User: The target is the sulfur carrier protein ThiS from Gammaproteobacteria: MQLYVNDEPVQSEHSTLTELLNSIVSAEQRVAVAVNQQVVPRSQWSECLLKDNDRIDIFESIAGG

The starting design is a 91-residue minibinder: GISLLELARRSKEYQKKRGRKRFAVVGDLDNPENPLSKEEKDKFKEVAKRAFEKLKNDPDFKGLNYSEEEDDVVFLFANEKAVSKFIELLQ

Co-folded model of the target and the binder:
Amino acid sequence: MQLYVNDEPVQSEHSTLTELLNSIVSAEQRVAVAVNQQVVPRSQWSECLLKDNDRIDIFESIAGG
Amino acid sequence: GISLLELARRSKEYQKKRGRKRFAVVGDLDNPENPLSKEEKDKFKEVAKRAFEKLKNDPDFKGLNYSEEEDDVVFLFANEKAVSKFIELLQ
């Protein structure tokens, strides 16, 4: 399926947000994620189904809080 | 601990340097490198929630999104102008 990750077109074989993130983000990096301008909480990543043309924004967490 | 204002400033600078068009203020309150007491976490979340409630209907913050789960606090802003105004209002 066609996705847009941080505005870059990405062809993905993954159907859940967790699968996509495991392929793109290292296990050591803590991130916040939005799908179509809605924040998806970490507890919901494995249940979040991706569809064609979804827009994914990945924001790296800053060690400040 | 870190204030919401300082977290917003750091988040903006980090994302601006990476050339991002959408901005987020991301607070990981469970980060062991900056441990917070339960009282500090609760106060931070209360301040963040009040800020969101005051701004969610403001036309300058169209598209503002907020999430709070398990000591992860996230604000999502449509653009740099919105996050910059957020920072000004926190000062």

Where does it sit on ThiS?

Advisor: It covers the target's nonpolar Ala32, Val39 and Phe59 and meets the tail running from Ile62 to Gly65. Charged target residues, including Arg30, Arg42, Asp57 and Glu60, also line the site. All structures and binding outcomes here are computed predictions, not experimental measurements.

User: What happens if the binder changes tyrosine 14 to glutamate in its first helix and alanine 24 to glycine in its first strand?

Advisor: Predicted binding is about the same, so the starting design stays. Tyr14 hydrogen-bonds to target Glu60 and lies against Ile62, whereas Glu14 puts a like charge beside Glu60. Gly24 gives up most of the contact with target Phe59. The contacts don't explain why these losses are tolerated.

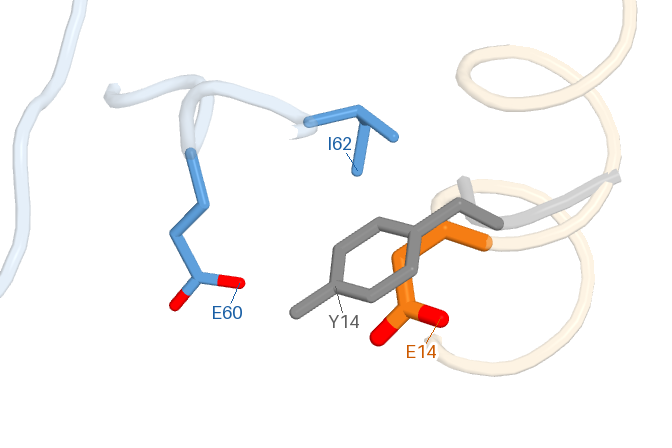
Tyrosine 14 to glutamate near target Glu60 and Ile62, with the old side chain gray, the new one orange and target residues blue. In every panel, a dashed line is a polar contact in that particular model; the text goes by what most predictions agree on, which may be fewer bonds.

User: What about arginine 20 to asparagine and arginine 22 to histidine, in the loop after that helix?

Advisor: The pair is expected to hurt. Position 20 loses its hydrogen bond to the backbone of target Ile58. His22 meets target Phe59 and hydrogen-bonds to Asp57, but that probably compensates poorly for Arg22's salt bridges to target Asp7 and Asp57.

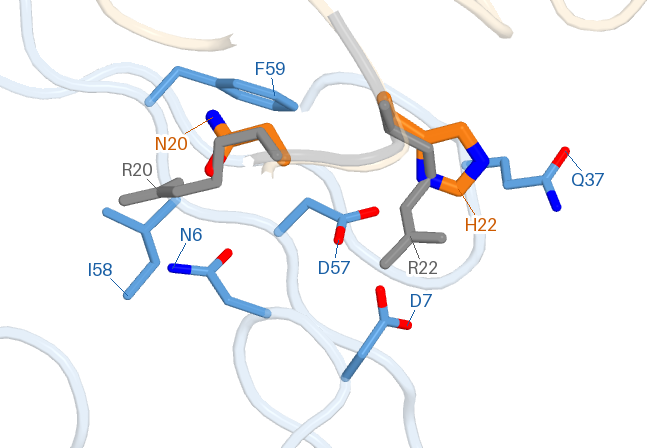
Arginine 20 to asparagine and arginine 22 to histidine, near target Asp7, Asp57, Ile58 and Phe59.

User: And leucine 29 to asparagine in a loop, with leucine 76 to asparagine in the third strand?

Advisor: This candidate is predicted to impair binding severely, and cannot be placed reliably on the target. Leu29 only grazes target Gly65, while Leu76 rests against Gln37, Val39 and Phe59, making position 76 the likelier cause.

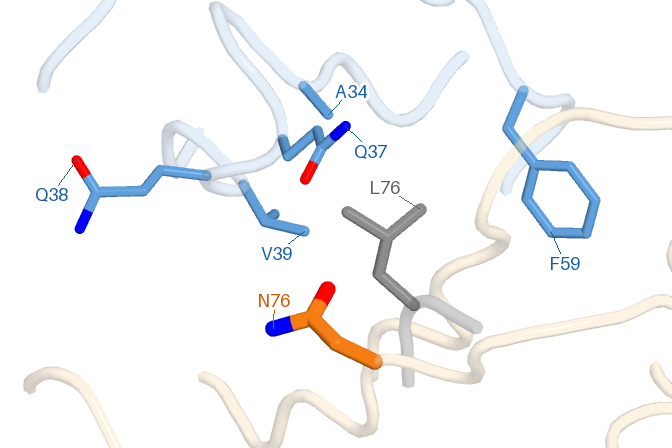
Leucine 76 to asparagine, near target Gln37, Val39 and Phe59.

User: What does glycine 1 to serine do at the binder's N terminus?

Advisor: It is predicted to improve binding, giving the best design so far. Ser1 merely brushes target Gly65, but binder Val26 and Asp28 gain backbone hydrogen bonds with target Ile62, which also picks up contact with binder Leu7. The benefit may be indirect, and comes despite Tyr14 leaving target Ile62 and Arg20 losing its bond to target Ile58.

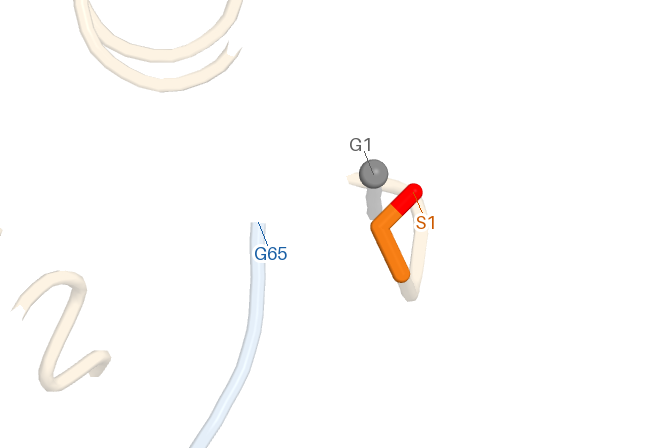
Glycine 1 to serine, near target Gly65.

User: With Ser1 kept, how about arginine 22 to serine, plus valine 26 to methionine in the first strand?

Advisor: Together they are expected to hurt. Ser22 touches target Phe59 but gives up the salt bridges to Asp7 and Asp57, although binder Arg20 takes over the latter. Met26 keeps target Ala32 and Ser61 while losing Phe59 and the backbone bond to Ile62. Either replacement could be responsible.

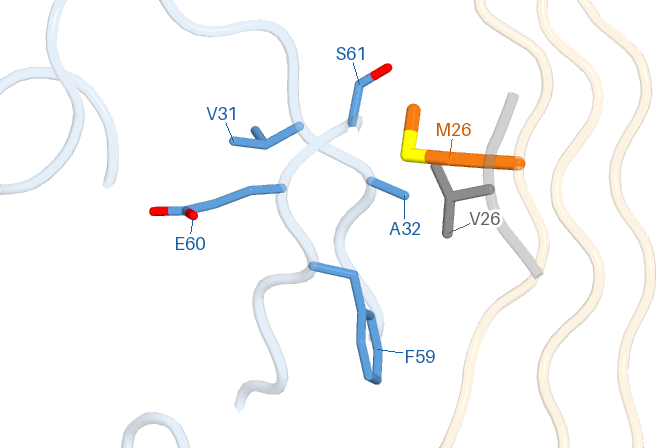
Valine 26 to methionine, near target Ala32, Phe59 and Ser61.

User: And arginine 20 to tyrosine alone?

Advisor: It is predicted to impair binding greatly. Tyr20 trades contact with target Asn6 for contact with Phe59 and a hydrogen bond to the Ile58 backbone. Meanwhile, binder Val26 and Asp28 lose their backbone bonds to target Ile62, so accommodating the ring may disturb the fit elsewhere.

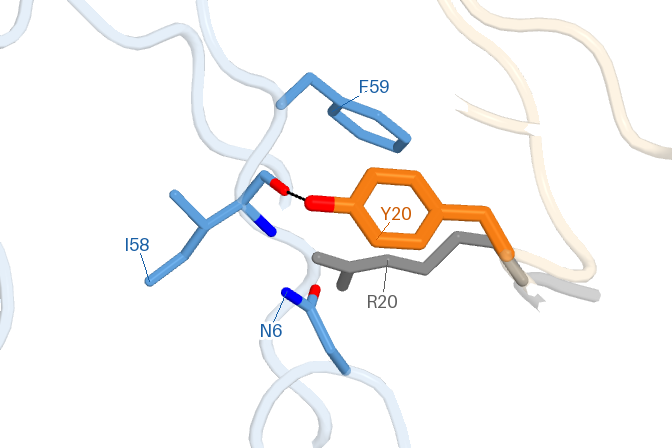
Arginine 20 to tyrosine, near target Asn6, Ile58 and Phe59.

User: How does glutamine 15 to methionine fare in the first helix?

Advisor: This replacement is expected to hurt. Both side chains lie against target Phe59, and binder Arg20 gains contacts with target Ile58 and Phe59. The backbone bonds to target Ile62 disappear again, which may contribute.

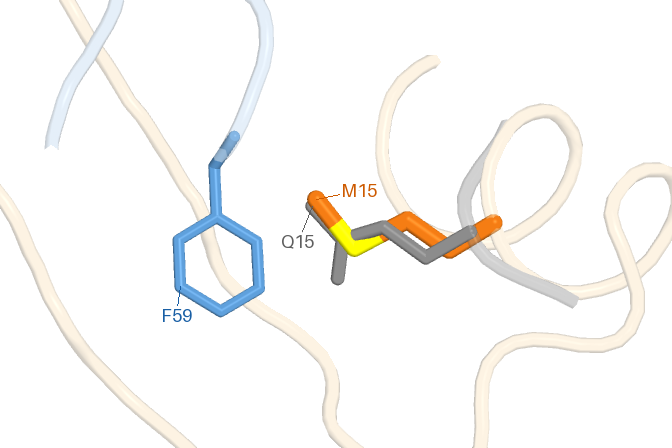
Glutamine 15 to methionine, near target Phe59.

User: What about serine 11 to valine in that helix, with glutamate 69 to serine in the second strand?

Advisor: They are expected to hurt badly, leaving no dependable binding arrangement. Ser11 hardly reaches target Ile62, whereas Glu69 sits against Pro41 and hydrogen-bonds to Ser43. Serine may be too short for that job, though the branched Val11 could also be at fault.

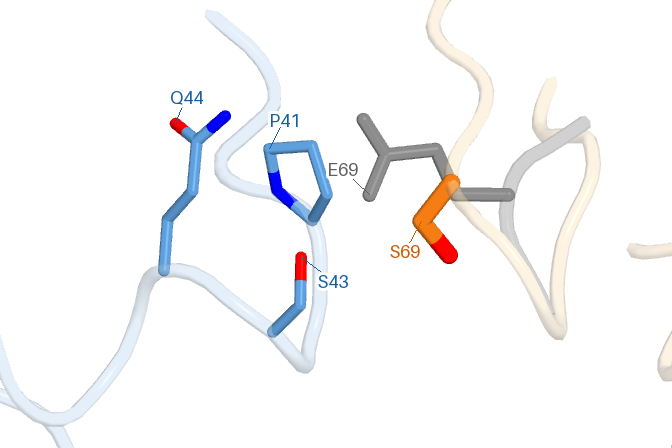
Glutamate 69 to serine, near target Pro41, Ser43 and Gln44.

User: And valine 74 to threonine in the third strand, with alanine 82 to methionine in the third helix?

Advisor: This pair is predicted to improve binding, and both join the best design so far. Thr74, similar to valine in shape but more polar, keeps target Val39 and loses Ala32. Position 82 has no lasting target contact either way. Binder Tyr14 regains target Ile62 and binder Arg20 its bond to Ile58, while the backbone bonds to Ile62 vanish, so those appear dispensable. Neither replacement can be credited alone.

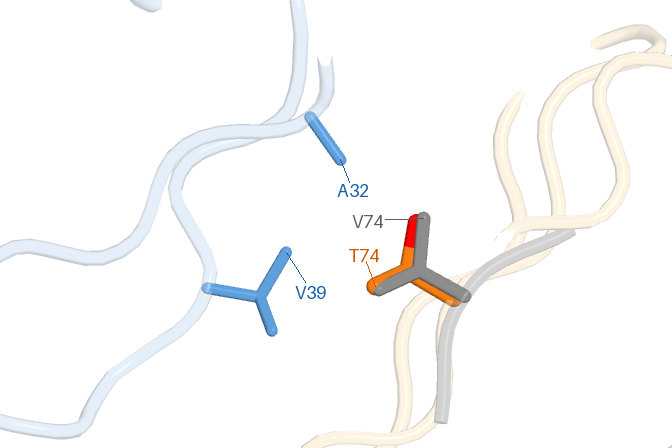
Valine 74 to threonine, near target Ala32 and Val39.

User: From there, what about leucine 7 to isoleucine in the first helix and lysine 62 to leucine in a loop?

Advisor: The combination is predicted to impair binding sharply. Position 7 shifts its faint contact from target Gly65 to Ile62, and binder Leu62 newly meets target Gln37. Binder Glu70 gains target Arg42 and Ser43, but binder Asn65 loses its hydrogen bonds to Gln38 and Val39, and binder Ser67 leaves Val39. Loosening this part of the second strand may be the cost.

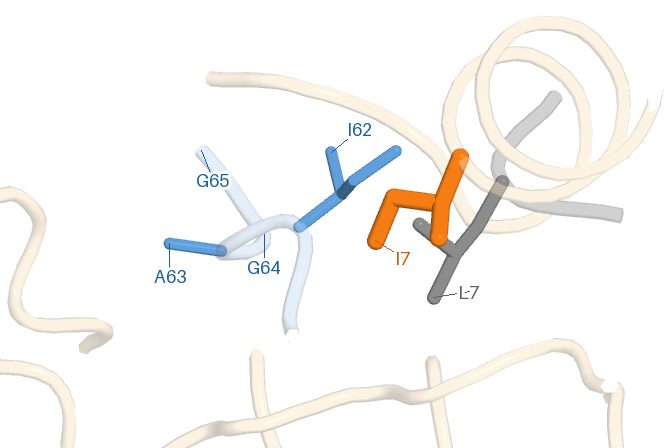
Leucine 7 to isoleucine, near target Ile62 through Gly65.

User: What does tyrosine 14 to glutamine do?

Advisor: It is expected to hurt. Gln14 still hydrogen-bonds to target Glu60 but lacks the ring's packing against Glu60 and Ile62, and binder Asn34 loses its bond to target Gly64. The packing may matter here, although the earlier candidate with Glu14 and Gly24 tolerates its loss.

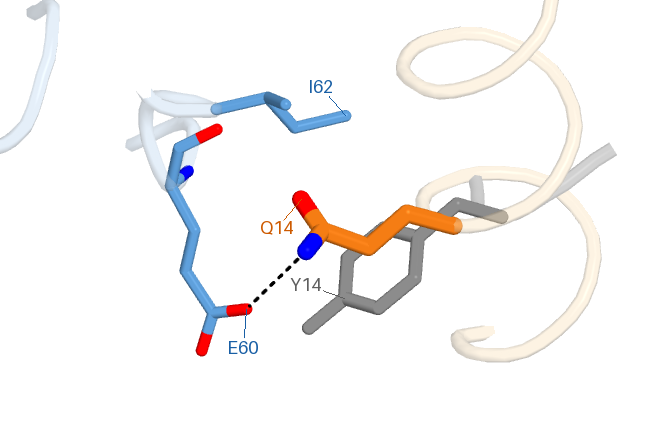
Tyrosine 14 to glutamine, near target Glu60 and Ile62.

User: How about leucine 7 to phenylalanine with glutamate 69 to aspartate?

Advisor: These are predicted to impair binding greatly. Asp69 preserves the contacts with target Pro41, Arg42 and Ser43, while Phe7 spreads across Ile62, Ala63 and Gly64. Binder Tyr14 and Asn34 lose their hydrogen bonds to target Glu60 and Gly64, although Glu60 gains salt bridges. The larger ring may displace the target's tail, but its effect is not isolated.

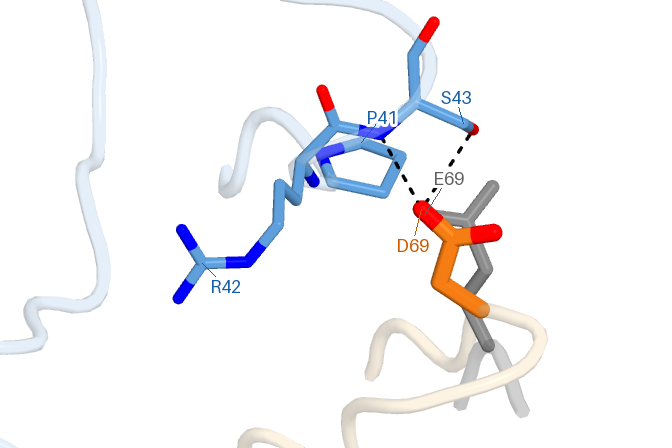
Glutamate 69 to aspartate, near target Pro41, Arg42 and Ser43.

User: And alanine 24 to isoleucine, with aspartate 72 to tyrosine in the third strand?

Advisor: This candidate is expected to hurt a great deal. Tyr72 touches target Arg42 but cannot form aspartate's salt bridge with it, and Ile24 brings more bulk against target Phe59. Lost charge pairing, crowding or both could explain it.

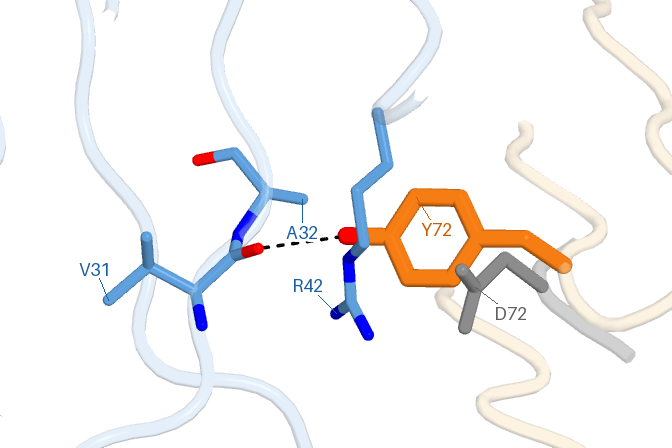
Aspartate 72 to tyrosine, near target Val31, Ala32 and Arg42.

User: What about leucine 7 to isoleucine with serine 11 to alanine?

Advisor: They are expected to help, and both enter the best design so far. Ile7 settles against target Gly65, which leucine only skims, while position 11 stays in marginal contact with target Ile62. Alanine may also steady the helix. Since Ile7 is acceptable here, its earlier partner, Leu62, becomes the likelier source of that setback.

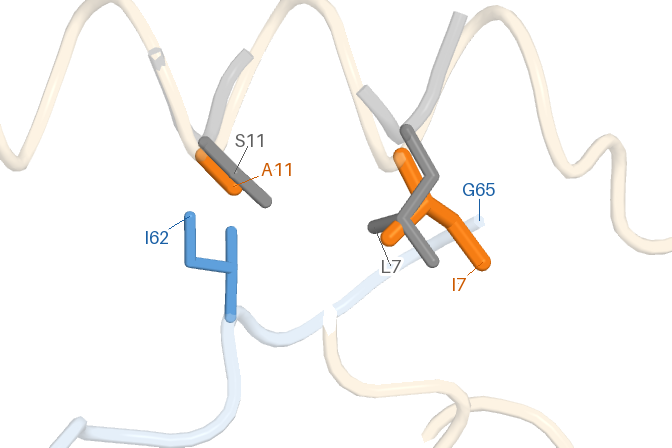
Leucine 7 to isoleucine and serine 11 to alanine, near target Ile62 and Gly65.

User: On that design, what does leucine 76 to asparagine do by itself?

Advisor: It is predicted to impair binding severely, with no trustworthy placement of the binder. Leu76 nestles against target Ala34, Gln37 and Phe59, a largely nonpolar patch that probably suits a polar amide poorly. This supports the earlier suspicion about position 76.

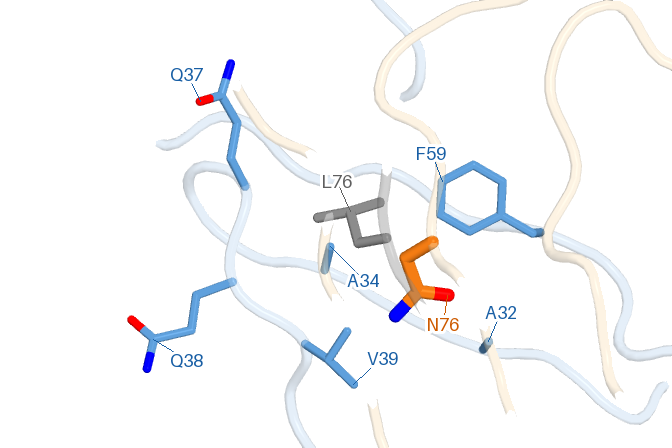
Leucine 76 to asparagine, near target Ala34, Gln37, Val39 and Phe59.

User: And isoleucine 2 to leucine near the N terminus, with aspartate 42 to glutamate in the second helix?

Advisor: The two are expected to hurt. Position 2 exchanges packing against target Gly65 for a backbone hydrogen bond, and binder Arg20 leaves target Phe59. Neither side chain at binder position 42 consistently reaches the target. These small shifts offer no clear explanation.

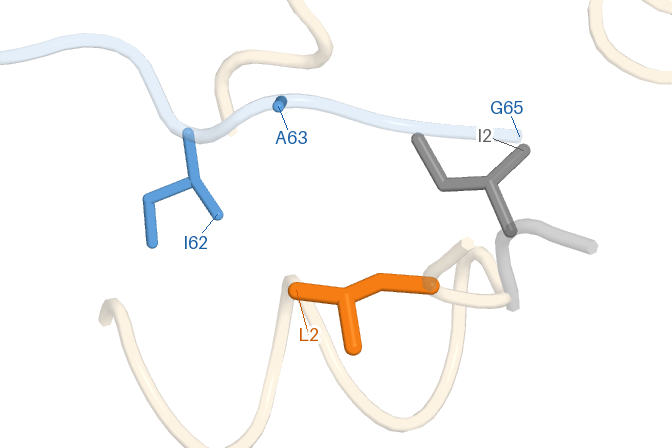
Isoleucine 2 to leucine, near target Ile62, Ala63 and Gly65.

User: What about lysine 49 to arginine in the second helix and asparagine 65 to leucine in the second strand?

Advisor: This candidate is predicted to impair binding substantially. Position 49 makes no regular target contact before or after. Asn65 hydrogen-bonds to target Gln38 and the Val39 backbone, which leucine's side chain cannot do, so that loss is the more plausible cause.

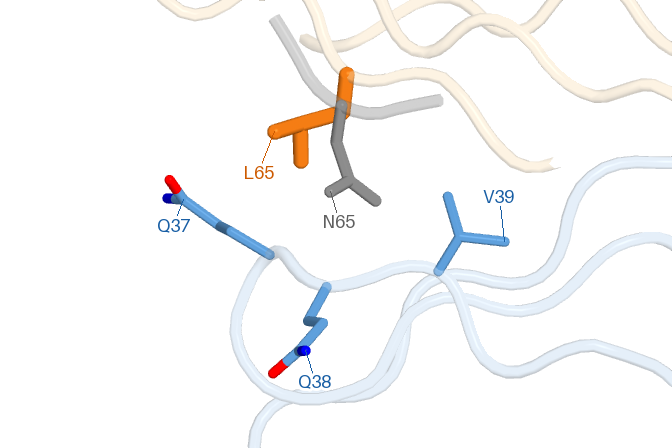
Asparagine 65 to leucine, near target Gln37, Gln38 and Val39.

User: Which design comes out best overall?

Advisor: It combines glycine 1 to serine, leucine 7 to isoleucine, serine 11 to alanine, valine 74 to threonine and alanine 82 to methionine. Together these are predicted to improve binding greatly over the start, with a confidently modelled interface.

Its sequence is: SISLLEIARRAKEYQKKRGRKRFAVVGDLDNPENPLSKEEKDKFKEVAKRAFEKLKNDPDFKGLNYSEEEDDVTFLFANEKMVSKFIELLQ

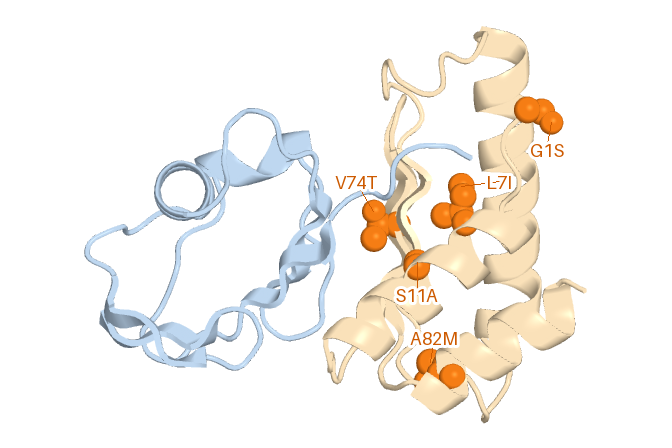
The final complex, with the target pale blue, the binder pale orange and side chains that differ from the start as orange spheres.

User: So what does this target want from a binder?

Advisor: The predictions favor a nonpolar center with polar partners around it. Binder Leu76 has the clearest support, sharing target Phe59 with the small Ala24, while Thr74 covers target Val39. Around them, the binder does well with Arg20 near target Asn6 and Ile58, Arg22 facing target Asp7 and Asp57, Asn65 bonding to target Gln38 and Val39, and Glu69 reaching target Ser43. Along the target's Glu60 and tail, the favored binder residues are an aromatic Tyr14, aliphatic Ile2 and Ile7, and small Ser1 and Ala11.

The predictions argue against asparagine at binder position 76, tyrosine at 20, methionine at 15 and glutamine at 14. Less certainly, because the evidence comes from paired replacements, they discourage removing the charge at 22 or 72, shortening 69, making 62 or 65 nonpolar, and adding bulk at 7, 24 or 26.